# Designing a minibinder against a DUF6950 protein

Our target is a DUF6950 domain-containing protein from Gammaproteobacteria.

Target sequence: MKQPNWTLKLPETIRAAMSRPFSWGEFDCCIFASKCIYAQCGFSPIKPYLNHYKTKSEAFNLIKSKFGSLEKAVSHYFKSIEIERVQRGDLVLFKGEDGDSLAVVWAGHYWGVTPQGVKPVQITPIKAWRVE

Starting minibinder: NKYKELVEIAKNIRKRIVKIMKKYVPEEKVEKIPEIEGEKVTEKDVNKIINEVNKIILDLYKKDLEKAFELEKKLAKELGNDPEKLIKKIEKLQ

This is the structural model for those sequences.
Amino acid sequence: MKQPNWTLKLPETIRAAMSRPFSWGEFDCCIFASKCIYAQCGFSPIKPYLNHYKTKSEAFNLIKSKFGSLEKAVSHYFKSIEIERVQRGDLVLFKGEDGDSLAVVWAGHYWGVTPQGVKPVQITPIKAWRVE
Amino acid sequence: NKYKELVEIAKNIRKRIVKIMKKYVPEEKVEKIPEIEGEKVTEKDVNKIINEVNKIILDLYKKDLEKAFELEKKLAKELGNDPEKLIKKIEKLQ
């Protein structure tokens, strides 16, 4: 369940990420999503996999071997919800330039990793999950 | 009686939001935040407030990123997860 002060910890996590440019294995959509989950729930899904990949191919192969897909990886930890029912802190899946990617809902927008850091992104979500 | 309690909680949350928002954005934008009226409050009523606040904050993110984060920090400190608790209480009554 969500930890105390998650409504303060999550925006602080997003703010810190705005200066973090995209880099496979150092700061990517899964790492950002995991930091946002940590801010809200106190656990980090990416922790066992840190330093185990450095490239796009390695990241997707790792996801495929452990979960089958990014969608299945997120569904392992959280229940899916209707996209229309997203609340602040929830996760969404979308098709990015490099394949499946994640964004975090905050302040009525989707926040995702870009080469210039985490920003509000214009995406069409495919699936959503309640982070709690 | 339970319905009246939820209405009062919702009114209190709106009042606390408005008080903080007035310090960061023009009063004309704050006036667009819906009031809670009637004998019952629904998830839709609460979501209308949240959606208008999000619209204002998103506009502020585009104009003044630091002020937008400061506003959200103030709202978070004031409200905690009270909006989510209210929504859960409303869901339990339905």
């Amino acid at each position: 369940m969500k930890q105390p002060n998650w409504t303060l910890k999550l925006p602080e996590t997003i703010r810190a990420a705005m200066s973090r440019p995209f880099s496979w294995g150092e700061f990517d959509c899964c790492i950002f999503a995991s930091k946002c989950i940590y801010a809200q729930c106190g656990f980090s899904p990416i922790k066992p996999y840190l330093n185990h990949y450095k490239t796009k191919s390695e990241a997707f192969n790792l996801i495929k071997s452990k979960f089958g897909s990014l969608e299945k990886a997120v569904s392992h930890y959280f229940k899916s919800i209707e996209i229309e029912r997203v609340q602040r802190g929830d996760l969404v899946l979308f098709k990015g330039e490099d394949g499946d990617s994640l964004a975090v809902v905050w302040a009525g927008h989707y926040w995702g990793v870009t080469p210039q850091g985490v920003k509000p992104v214009q995406i069409t979500p495919i699936k959503a999950w309640r982070v709690e | 009686n339970k319905y009246k309690e939820l209405v009062e909680i919702a009114k209190n949350i709106r009042k606390r939001i408005v008080k903080i928002m007035k310090k960061y954005v023009p009063e004309e934008k704050v006036e667009k935040i819906p009031e809670i009226e009637g004998e019952k409050v629904t998830e839709k009523d609460v979501n209308k407030i949240i959606n208008e606040v999000n619209k204002i904050i998103l506009d502020l993110y585009k104009k003044d990123l630091e002020k937008a984060f400061e506003l959200e920090k103030k709202l978070a400190k004031e409200l905690g997860n009270d909006p989510e608790k209210l929504i859960k209480k409303i869901e339990k009554l339905q």

Every structure and outcome here is a prediction, with no experimental measurement of affinity behind it.

## 1. N54I+P83D

We begin with binder N54, in helix 3, which rests against target A107 and G108, and binder P83, in helix 5, which grazes target R88. The interaction made by the N54I+P83D variant is predicted to lose strength against the starting design. No reliable pose emerges, so we cannot tell which mutation is responsible. We keep the start.

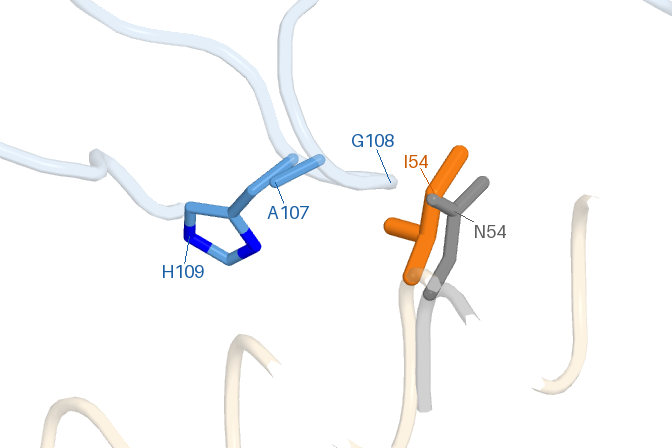
N54I laid onto the earlier pose near target A107, G108 and H109, with the old side chain gray, the new one orange and target residues blue. In every panel, a dashed line is a polar contact in that particular model; a bond that most other predictions lack is treated as absent in the text.

## 2. E66D+E91R

Binder E66, in helix 4, forms a salt bridge with target R15, while E91, in helix 5, has no steady partner. Our model estimates that E66D+E91R diminishes binding. The docking is uncertain. A shorter acid might struggle to reach R15, but the charge reversal could matter too.

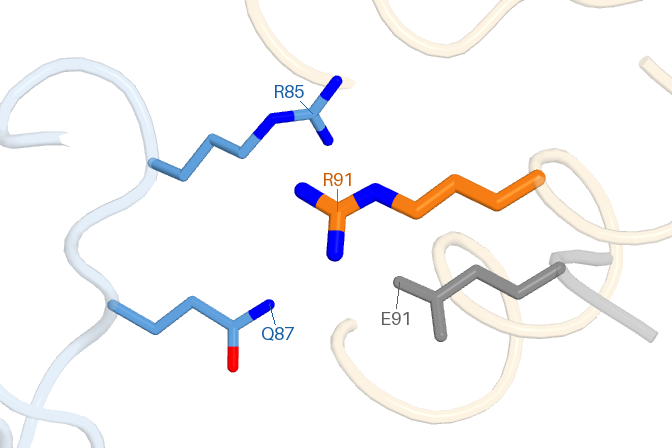
E91R with target R85 and Q87.

## 3. N47R

N47, in the binder's helix 3, makes no consistent contact with the target. Swapping in N47R is expected to leave us an about equally good binder. The arginine lands near target R85, a like charge, apparently at little cost. We stay with the starting design.

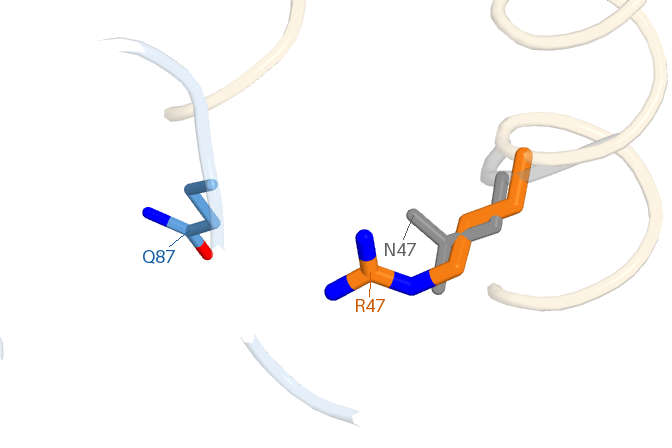
N47R with target Q87.

## 4. L58R+N81G

Binder L58, in helix 3, leans on target H109, and N81, in helix 5, brushes target W6. When you put L58R+N81G into the binder, predicted affinity rises sharply.

R58 packs against target G108 and H109 and hydrogen-bonds to the G108 backbone, while G81 only skims target W6, T7 and R88. Elsewhere, binder Y61 gains target H109, A76 gains a backbone hydrogen bond to target T7, and E84 meets target Q87. Binder N54, L65 and A76 give up packing with target A107, M18 and L8, respectively.

Arginine plausibly suits this spot because its long stem can pack while its tip bonds to a backbone oxygen, though glycine may share the credit. Both mutations carry forward in the best design so far.

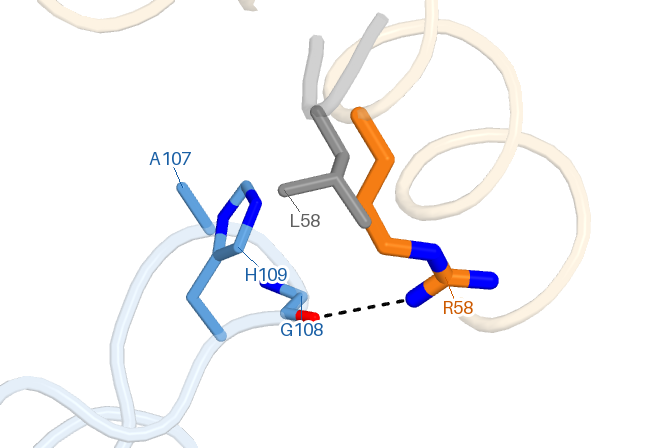
L58R with target A107, G108 and H109.

## 5. E91R

In this design, binder E91 forms a salt bridge with target R85. With E91R in place, predicted binding is much weaker than for the best design so far. The arginine sits near target R85 and R130, so repulsion probably replaces attraction. Binder Y61 picks up target A107, but the hydrogen bonds from binder E72 to target W106 and binder A76 to target T7 disappear.

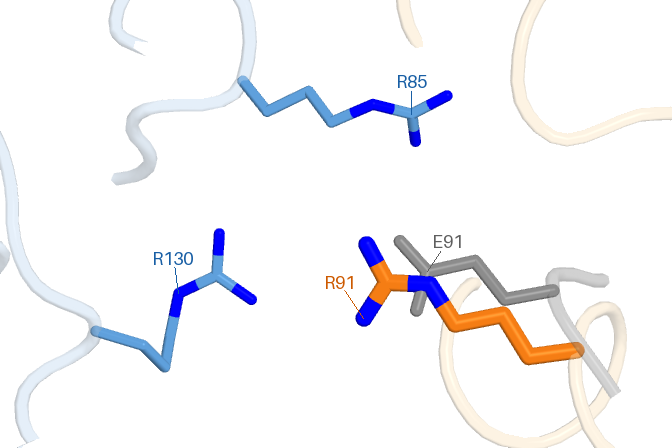
E91R with target R85 and R130.

## 6. E66Y+F69T

Now look at helix 4, where binder E66 pairs with target R15 and F69 lies against target R15 and M18. The interaction made by the E66Y+F69T variant loses a great deal of predicted strength. There is no trustworthy pose. Giving up both a charge and a large hydrophobic contact could explain this, but we cannot separate them.

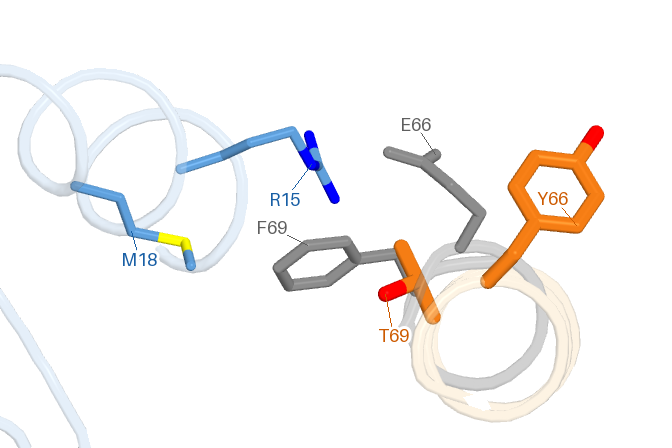
E66Y+F69T with target R15 and M18.

## 7. N54L+P83A

Binder N54 now rests on target G108, and P83 still grazes target R88. Our model estimates that N54L+P83A greatly diminishes binding, and it cannot place the binder with confidence. As in the first variant, a hydrophobic residue at 54 accompanies the loss of proline, so either could be responsible.

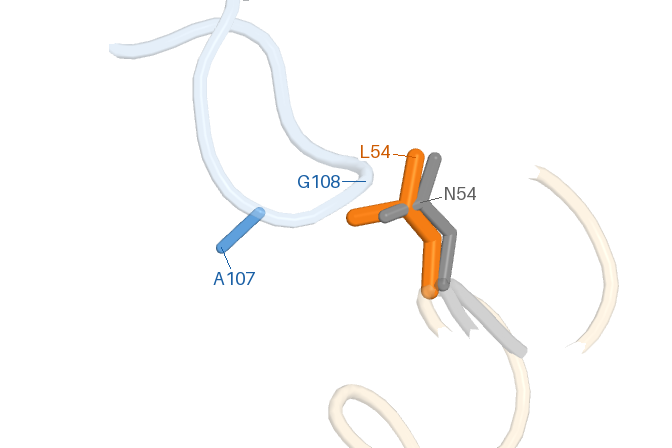
N54L laid onto the earlier pose near target A107 and G108.

## 8. E72H

Binder E72, in helix 4, hydrogen-bonds to target W106 and packs against it and A107. Swapping in E72H is predicted to leave a far weaker binder. Histidine keeps the packing but not the hydrogen bond. Binder L65 and A76 regain target M18 and L8, while E84 loses target Q87. Perhaps a rigid ring fits this space poorly.

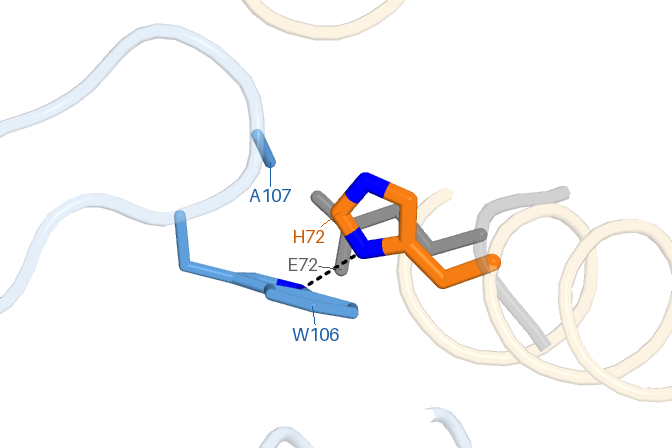
E72H with target W106 and A107.

## 9. E91Y

We return to binder E91 and its salt bridge with target R85. When you put E91Y into the binder, computed affinity falls steeply, and no dependable pose remains. Tyrosine is neutral, which suggests that merely avoiding a positive charge here is not enough.

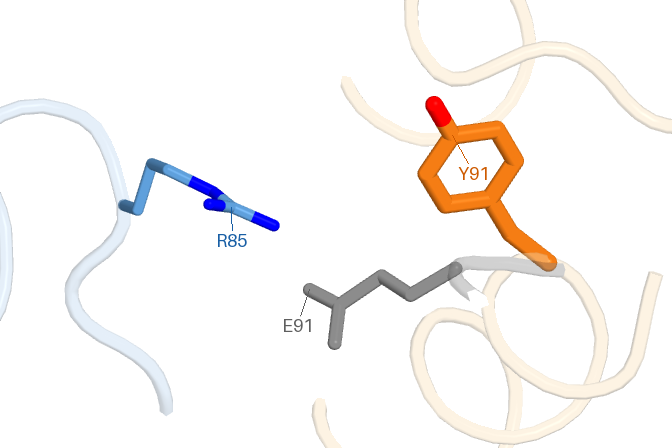
E91Y laid onto the earlier pose near target R85.

## 10. R58L+E66N

Binder R58 bonds to the backbone of target G108 and packs against G108 and H109, while E66 pairs with target R15. With R58L+E66N in place, modelled binding is far weaker than for the best design so far.

Leucine keeps only the H109 contact, and asparagine reduces the R15 salt bridge to a hydrogen bond. Binder E84 shifts its packing from target Q87 to R88. G81 is still present, so it cannot hold the earlier gain against these changes, either of which may be costly.

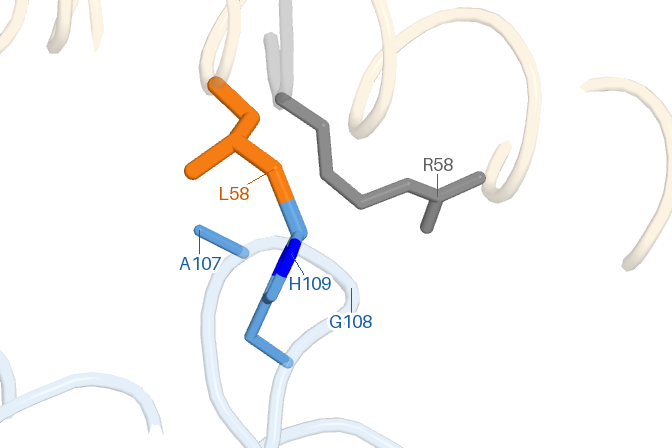
R58L with target A107, G108 and H109.

## 11. G80Q

Binder G80, in the loop before helix 5, makes a backbone hydrogen bond with target R88. The interaction made by the G80Q variant is predicted to lose much of its strength. Yet that bond survives, and only binder E84's packing on target Q87 goes. The contacts explain little here; perhaps the turn needs a backbone shape that glycine adopts more easily.

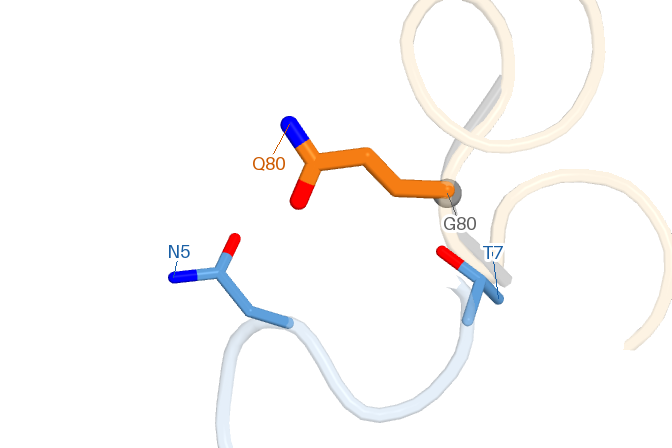
G80Q with target N5 and T7.

## 12. E43D+K73L

Binder E43, in helix 3, also forms a salt bridge with target R85, and K73, in helix 4, lightly touches target L8. Our model estimates that E43D+K73L sharply diminishes binding. With the placement unresolved, the shorter acid and the lost lysine both remain suspects.

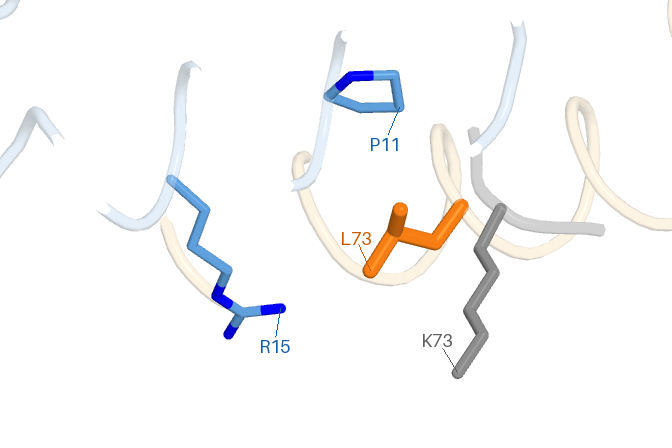
K73L with target P11 and R15.

## 13. Y61W+G81M

Binder Y61, in helix 3, lies against target H109 and W111, while G81 skims target W6, T7 and R88. Swapping in Y61W+G81M is expected to leave a much weaker binder. No convincing pose appears. Both mutations add bulk, so crowding at either site is a reasonable guess.

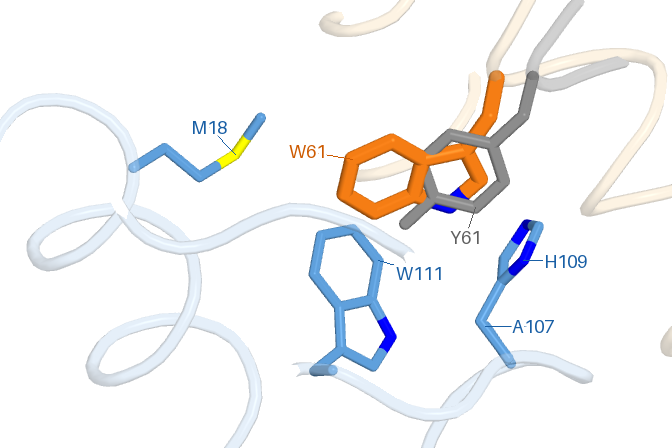
Y61W with target M18, A107, H109 and W111.

## 14. E91P

Here proline replaces binder E91, the partner of target R85. When you put E91P into the binder, predicted affinity drops a long way.

Proline finds no steady partner, and the pose shifts. Binder R58 and K62 make new contacts with target H109, and Y61 with target A107. But binder E43 loses target R85, N54 loses target G108, and A76 loses its bond to target T7. The missing charge is a likely cause, and proline may also disturb the helix.

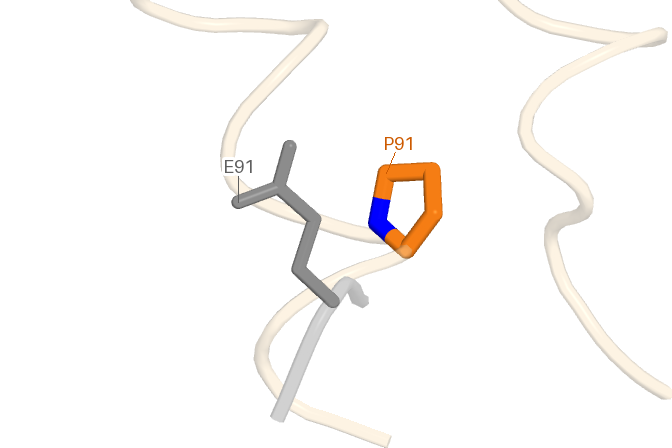
E91P, with the old binder laid onto the new pose and no target residue near enough to draw.

## 15. F69Y+E91K

Binder F69 packs against target R15 and M18, and E91 pairs with target R85. With F69Y+E91K in place, computed binding is much weaker than for the best design so far, and the pose is unreliable. Given E91R, the positive charge could be enough to explain this, so we learn little about tyrosine at 69.

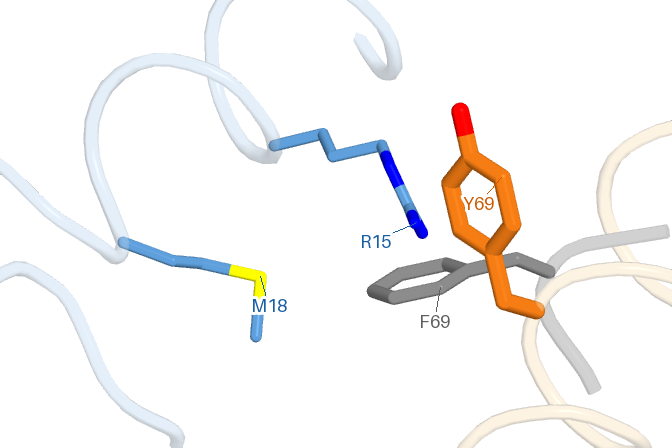
F69Y with target R15 and M18.

## 16. E72G

Recall that binder E72 hydrogen-bonds to target W106 and packs against it and A107. The interaction made by the E72G variant gains substantial predicted strength over the best design so far.

Glycine makes only glancing contact with those residues. Its neighbours do more: binder F69 gains target P11 and I14, and Y61 gains target P120. Removing the side chain probably lets the helices settle closer, which is worth more than the hydrogen bond. That also fits histidine, which loses the bond but keeps the bulk. We carry E72G forward.

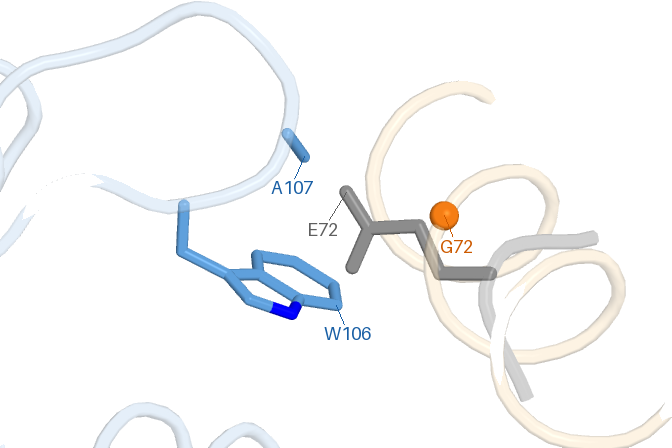
E72G with target W106 and A107.

## 17. I57Q

Binder I57, in helix 3, sits against target A107. Our model estimates that I57Q diminishes binding. Glutamine still touches A107, but binder N54 loses the hydrogen bond it now makes to the backbone of target G108. A hydrophobic side chain may seat this helix better against the alanine.

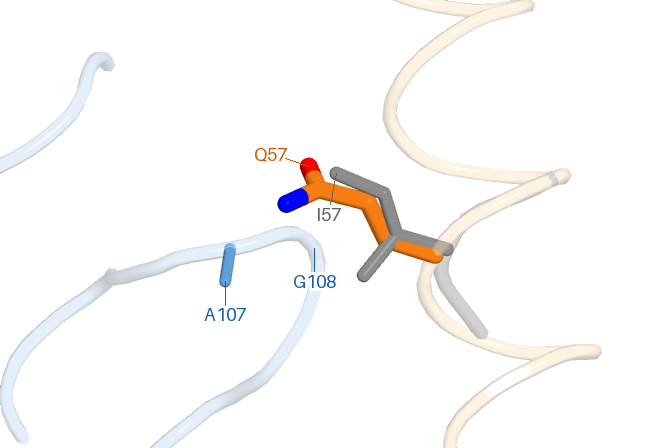
I57Q with target A107 and G108.

## 18. E66D

This variant shortens binder E66, the partner of target R15, with no other change. Swapping in E66D is predicted to leave a weaker binder. The salt bridge persists, so the contacts alone do not explain the loss. Glutamate may offer better reach, and it generally favors helices more than aspartate does.

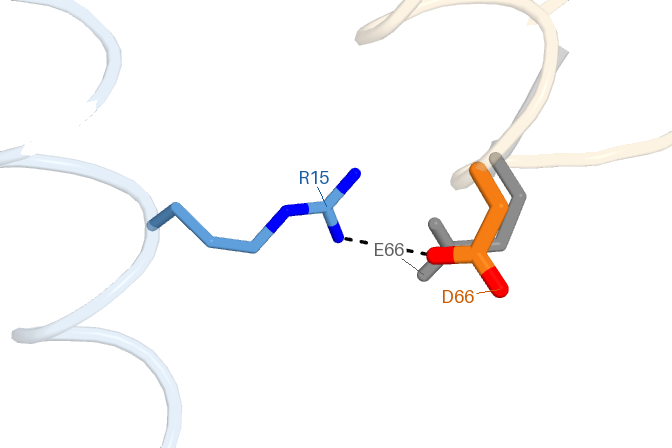
E66D with target R15.

## 19. I50L+A68L

Binder I50, in helix 3, and A68, in helix 4, have no steady contact with the target. When you put I50L+A68L into the binder, expected affinity falls sharply. No credible pose is found. The mutations might upset the binder's own packing, but we cannot assign the effect to either.

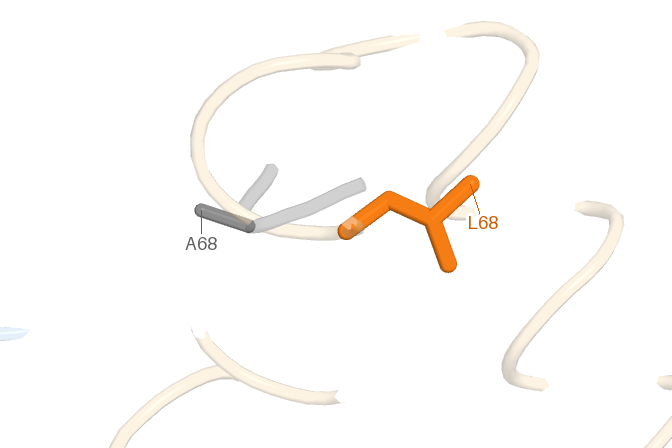
A68L, with no target residue near enough to draw.

## What the target wants

The best design overall is variant 16, carrying L58R+E72G+N81G. It is predicted to bind far better than the start, with a confidently modelled interface.

Final sequence: NKYKELVEIAKNIRKRIVKIMKKYVPEEKVEKIPEIEGEKVTEKDVNKIINEVNKIIRDLYKKDLEKAFELGKKLAKELGGDPEKLIKKIEKLQ

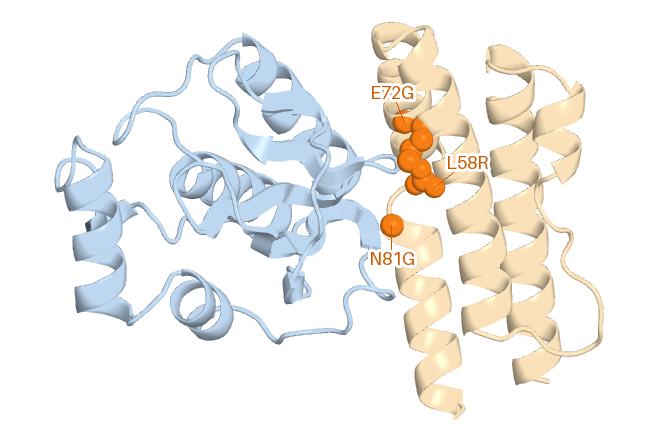
The final complex, with the target pale blue, the binder pale orange and side chains that differ from the start as orange spheres.

The predictions favor close packing at the centre. Binder F69 lies among target P11, I14, R15, M18, W106 and W111, and glycine at 72 appears to make room for that fit. Along helix 3, they favor hydrophobic I57 against target A107, and retain aromatic Y61 against target H109 and P120, with N54 and R58 hydrogen-bonding to the backbone of target G108. The evidence for residues 54, 58, 61, 69 and 81 comes from paired mutations, so their individual roles are less certain.

Around that centre, the predictions favor acids facing the target's arginines: binder E66 for R15, and binder E43 and E91 for R85. The final model also pairs binder E84 with target R88, and binder K88 with target E132, though neither binder position is tested. Glycine is preferred at binder position 80, whose backbone bonds to target R88.

Finally, the predictions argue against bulk at 72, glutamine at 57 or 80, a shorter acid at 66, and a positive or neutral residue at 91.